A tyrosine at the end of a helix is the landmark of this site on a FeoA family protein from Mycobacteriales, the target of an 87-residue minibinder. All structures and changes in binding described here are computed rather than measured.

Target sequence: FWGLRGGTAIITEVAARYGLTSTTPPARQLWACGDGDTGTVARISDADPEMLRYFTDVGINLDSRLRVLTRREFAGMISVAIDSGEGAETTVDLGSPAARAIWVVA

Starting binder: SKKELKELISVLDKFFKMIKENFIKRGIELDFPADAYGFDLYIKNELSESDIKKIKDFVKANKKYLRLVPQPVEIPGYKHIFRIELN

Predicted starting complex, target first:
Amino acid sequence: FWGLRGGTAIITEVAARYGLTSTTPPARQLWACGDGDTGTVARISDADPEMLRYFTDVGINLDSRLRVLTRREFAGMISVAIDSGEGAETTVDLGSPAARAIWVVA
Amino acid sequence: SKKELKELISVLDKFFKMIKENFIKRGIELDFPADAYGFDLYIKNELSESDIKKIKDFVKANKKYLRLVPQPVEIPGYKHIFRIELN
Repeated sequence: FWGLRGGTAIITEVAARYGLTSTTPPARQLWACGDGDTGTVARISDADPEMLRYFTDVGINLDSRLRVLTRREFAGMISVAIDSGEGAETTVDLGSPAARAIWVVA
Repeated sequence: SKKELKELISVLDKFFKMIKENFIKRGIELDFPADAYGFDLYIKNELSESDIKKIKDFVKANKKYLRLVPQPVEIPGYKHIFRIELN
């Protein structure tokens, strides 16, 4: 709901009244996250155009909210829930190369 | 709706006023990343239980518009991290 209606602008405009300026958050690769970790996508590598298209198709974009469900390091896989901002979630499995291409902030 | 947007803005106004008066004015250092779904408070200083309770109680009192999201990840350089999302 608010993600589609410019929630960032609302939050930052109100916070600015009290001297709070939005900061660049510390970012980590998604592959470095563990089970139950949540994060907002802050950066996506553009080195692989096919991978970028895949992320778009499954709903992973800048500012997407992800929750790690299960990381299976032995299989090079991570399962994440993608929050559409309306209470809907989709689940996607990502290989380690894809998970290293996404940076999230907590 | 327009009424709900006005109410959300009012709740956020009260929240950030509380943060300014109860934390920033006391010299508490924090980083404030915001995104389309909510914002974080990455707090560099130790907080008392009373300080933590102020944040938690405000969100609980305004759960129509705000929710506190668990933060299972510790980030070096920060003593407390709160994730607050818009409902």

At the outset, the binder's first helix lies against that tyrosine, target Y18, and neighbouring I11 and V14, while its first strand follows the target loop around S22 and T23. Each design edits the parent, meaning the best binder so far.

## Design 1

As long as P33Y+E46D is included, the binder is predicted to outbind its parent, and both edits are kept. Y33 rests on target P25 as proline did, while binder position 46 has no steady contact either way. Binder A34 gains packing against target I11, and binder F32 loses a backbone hydrogen bond to target S22. Neither edit can be credited alone.

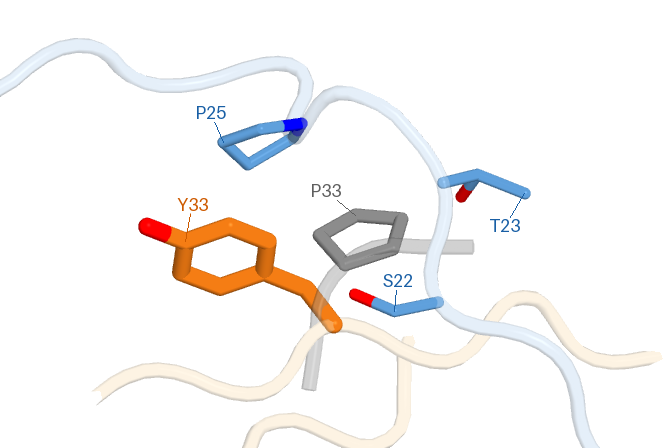
P33Y, with the old side chain gray, the new one orange and target S22, T23 and P25 blue. Throughout, dashed lines are the polar contacts of just the one model drawn; the text follows the consensus of the predictions, so the two can differ.

## Design 2

By the model's reckoning, F16L+Y33L+I75D binds more weakly than the parent, which stays. L33 still meets target P25, but the smaller L16 in the first helix loses target I11 and L20, and loop residue D75 gives up target P26 and V105. Reduced hydrophobic coverage is a plausible cause.

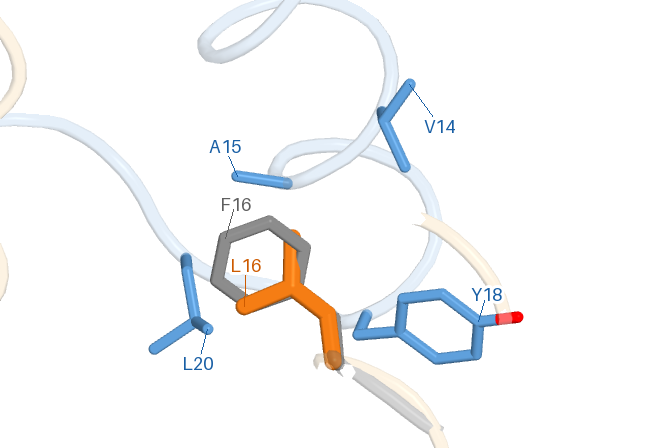
F16L with target V14, A15, Y18 and L20, the old binder overlaid on the new pose.

## Design 3

With A36E, the predicted interaction is essentially unaffected, and the edit is dropped. Both loop residues hydrogen-bond to target T8 through the backbone, which may explain why the side chain matters little.

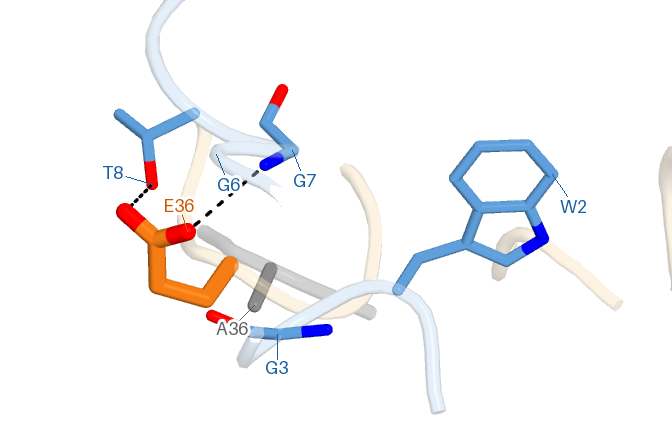
A36E beside target W2, G3, G6, G7 and T8.

## Design 4

F32M leaves modelled binding about unchanged, and F32 stays. In the first strand, methionine keeps target S22 and the backbone pairing with T23, but loses the ring's contacts with target I11, A15, L20 and T21. A new backbone bond between binder A36 and target G3 may compensate.

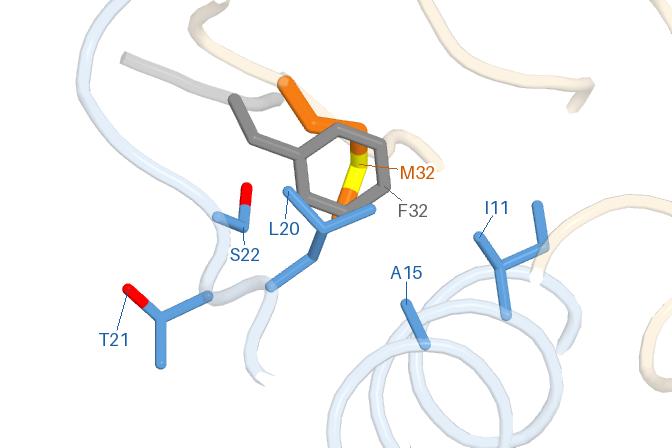
F32M among target I11, A15, L20, T21 and S22.

## Design 5

The P72H variant, set against the parent, is a stronger predicted binder and replaces it. Proline made no steady contact from the fourth strand. H72 pairs its backbone with target I44, hydrogen-bonds to target D46 and lies against D46 and L52. Binder P70 gains a backbone bond to target D46, and binder Q71 gains hydrogen bonds to target R43 and S45. Histidine supplies the backbone NH that proline lacks and a polar ring, which together probably help the strands pair.

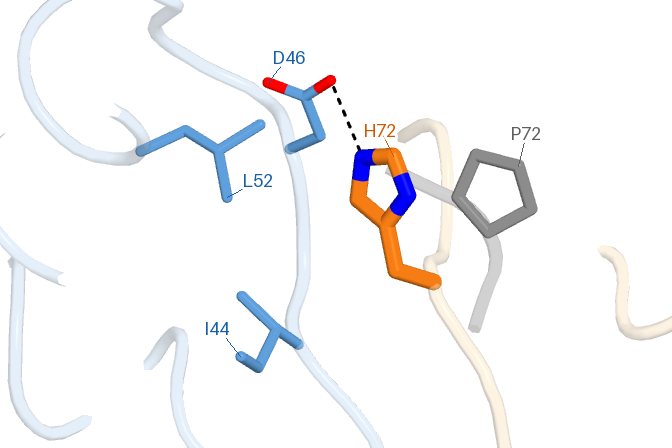
P72H with target I44, D46 and L52, the old binder overlaid on the new pose.

## Design 6

With G38M+R83D included, the binder is expected to fall far short of the parent, and both edits are dropped. M38 in the second strand reaches target R43, and D83 in the fifth removes a positive charge beside that arginine. However, binder Y42 loses its hydrogen bond to target R43, and binder P70 its hold on target D46. These losses may outweigh any relief of repulsion.

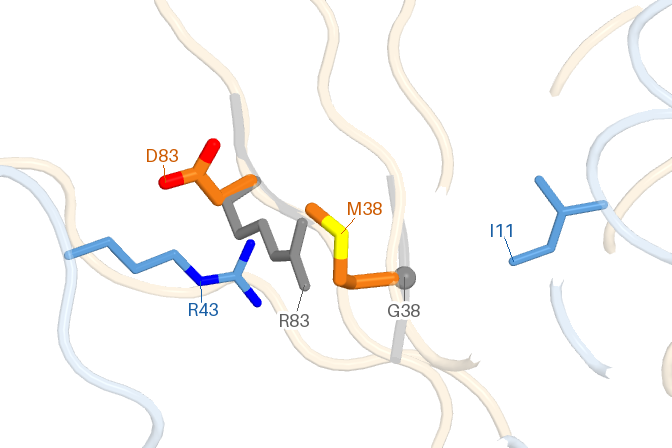
G38M+R83D with target I11 and R43, the old binder overlaid on the new pose.

## Design 7

The model rates I81M a stronger binder than the parent, and it is carried forward. Isoleucine in the fifth strand only grazed target R43, whereas methionine settles against it. The longer, flexible chain probably fits the arginine's aliphatic stem better.

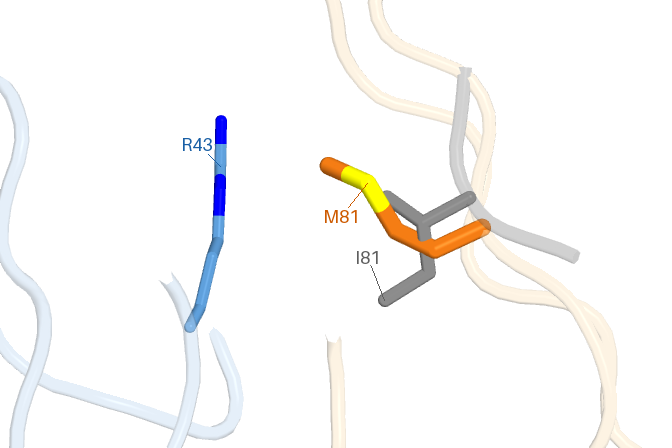
I81M beside target R43.

## Design 8

With H72Y, the computed interaction suffers greatly, so H72 stays. Tyrosine touches target I44 and D46 but forms neither of histidine's hydrogen bonds and loses target L52. Binder D40 and Y42 also lose their polar links to target R43. The larger ring may fit too poorly to preserve the pairing.

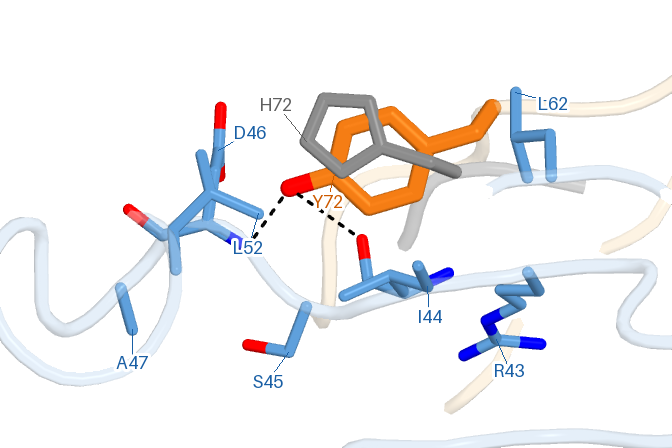
H72Y with target R43, I44, S45, D46, A47, L52 and L62.

## Design 9

D13I+V69L+Q71L sharply weakens predicted binding and is discarded. I13 retains packing but forfeits the salt bridge to target R17 and the hydrogen bond to target Y18. L69 leaves target A47, and the L71 side chain cannot hydrogen-bond to target R43 or S45. Backbone pairing at binder P70 and H72 also disappears. Nonpolar contact seems a poor substitute for these bonds.

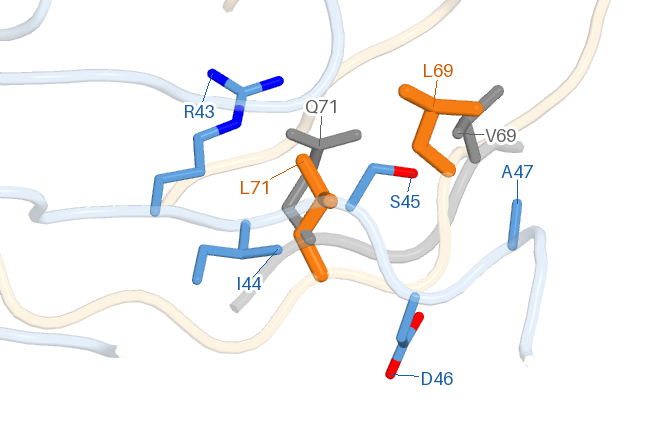
V69L+Q71L along target R43, I44, S45, D46 and A47.

## Design 10

The Q71L+H72E variant, set against the parent, is a far weaker predicted binder and is dropped. Both positions lose their hydrogen bonds to the target stretch from R43 to D46, leaving only glancing contact. Glutamate may also be repelled by target D46.

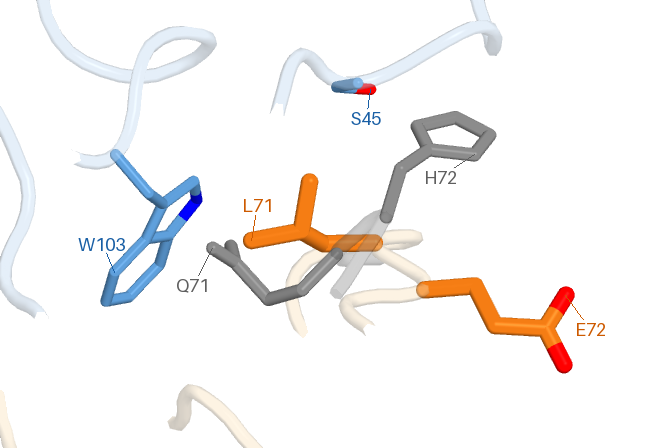
Q71L+H72E with target S45 and W103, the old binder overlaid on the new pose.

## Design 11

Carrying F32L+Y42H+Y78K, the binder is expected to underperform the parent by a wide margin, so the parent stays. L32 loses phenylalanine's broad packing and its pairing with target T23. H42 and K78 both leave target P26, and H42 lacks tyrosine's hydrogen bond to target R43. Since F32M was tolerated, the losses at binder 42 and 78 may matter, though none is isolated.

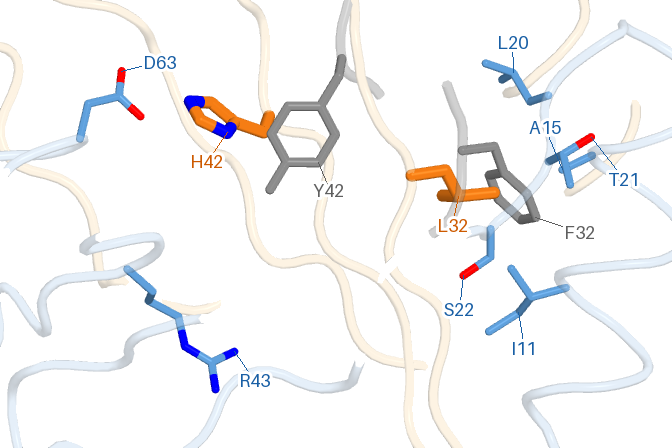
F32L+Y42H with target I11, A15, L20, T21, S22, R43 and D63.

## Design 12

By the model's reckoning, Q71Y binds far more weakly than the parent, and Q71 stays. The ring lies against target R43 and S45 and a backbone bond to target D46 appears, but glutamine's hydrogen bonds vanish. As in the designs with leucine here, packing apparently cannot replace the amide.

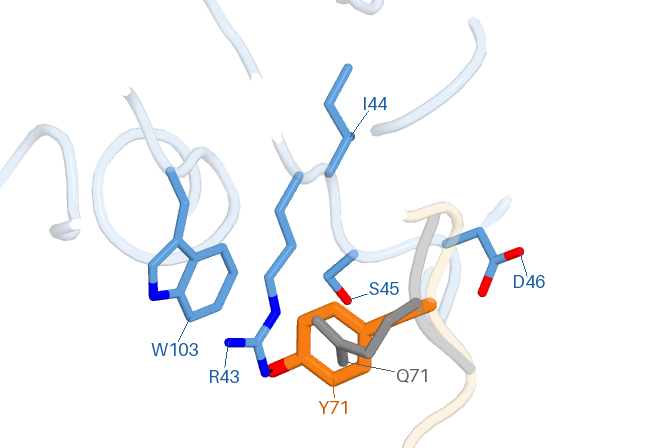
Q71Y with target R43, I44, S45, D46 and W103.

## Design 13

With D40G+P70K, the modelled interaction suffers heavily, and neither edit is kept. G40 removes the second strand's salt bridge to target R43, and K70 loses proline's packing and backbone bond with target D46. The binder shifts on the target, perhaps because both anchors go at once.

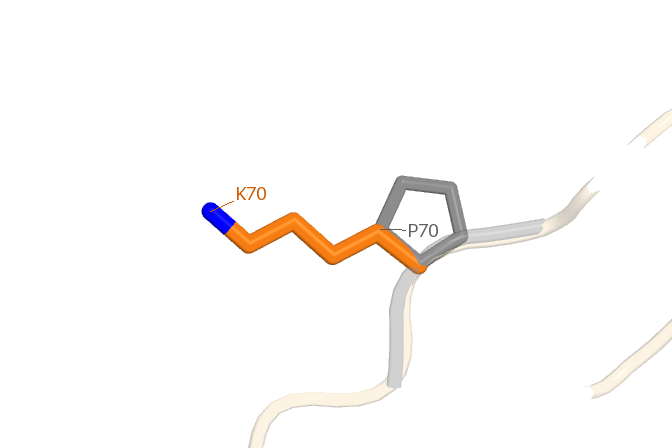
P70K, the old binder overlaid on the new pose, with no target residue near enough to draw.

## Design 14

Y33F+K63R+H72D greatly weakens computed binding and is discarded. F33 keeps target P25 and adds target R28, while binder position 63 remains out of steady contact. D72 loses all of histidine's contacts, and the pose shifts. Repulsion from target D46 would fit both acidic replacements of H72, although neither is tested alone.

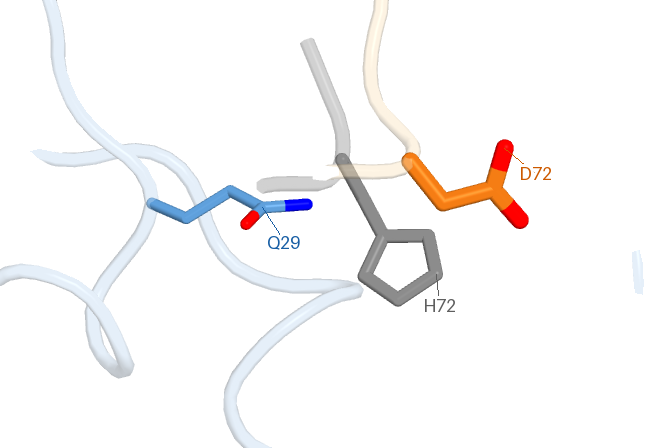
H72D with target Q29, the old binder overlaid on the new pose.

## Design 15

The L5E+A36G+E74R variant is a stronger predicted binder than the parent and succeeds it. E5 still touches target I10, and G36 keeps the backbone bond to target T8. Loop residue R74 retains backbone pairing with target A42, adding packing against target L62 and D63 and a salt bridge to the latter. This charge match is the likeliest contributor, but it is not isolated.

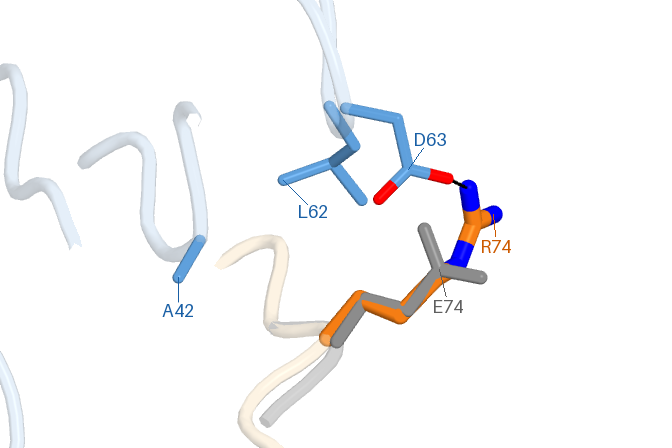
E74R beside target A42, L62 and D63.

## Design 16

With I9Y+G38I+R74Y included, the binder is predicted to trail far behind the parent, which stays. Y9 in the first helix gains hydrogen bonds to target E13 and R17, while I38, like glycine, only brushes target I11. Y74 loses the pairing with target A42 and the contacts with target L62 and D63, and binder D40 and Y42 lose their bonds to target R43. The helix gains apparently cannot offset this.

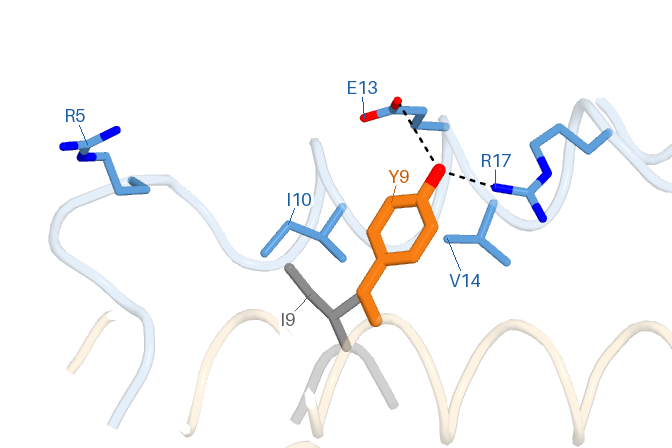
I9Y with target R5, I10, E13, V14 and R17.

## What the target wants

Design 15 is the best overall and is predicted to bind far better than the start. It carries L5E+P33Y+A36G+E46D+P72H+E74R+I81M.

Final binder: SKKEEKELISVLDKFFKMIKENFIKRGIELDFYADGYGFDLYIKNDLSESDIKKIKDFVKANKKYLRLVPQHVRIPGYKHMFRIELN

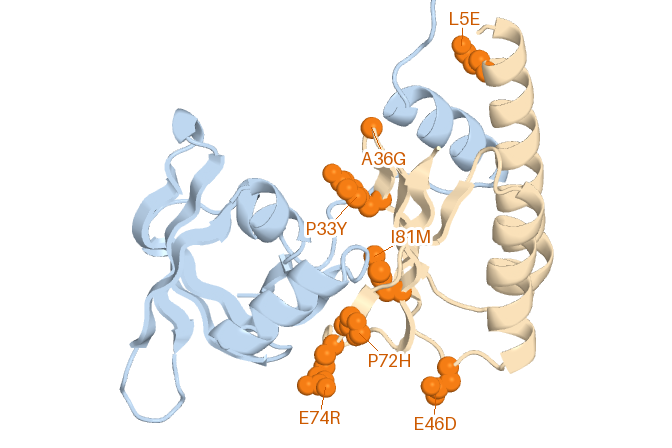
The final complex, target pale blue and binder pale orange, with side chains that differ from the start as orange spheres.

The predictions favor backbone pairing along target A42 to D46, supplied by binder P70, H72 and R74. Histidine at 72 and a hydrogen-bonding amide at 71 have the clearest support. Around target R43, they favor an acid at binder 40, tyrosine at 42 and flexible methionine at 81, with a positive charge at binder 74 facing target D63.

Over the target helix and adjoining loop, the favored binder keeps hydrophobic L12, F16 and F32, acidic D13 opposite target R17, and Y42, I75 and Y78 around target P26. Binder position 36 is permissive, and 32 accepts methionine.

The predictions disfavor tyrosine at binder 71 or 72. On the less direct evidence of combined edits, they also disfavor acids at 72, reduced packing around target P26, and new contacts gained at the expense of the polar network around target R43.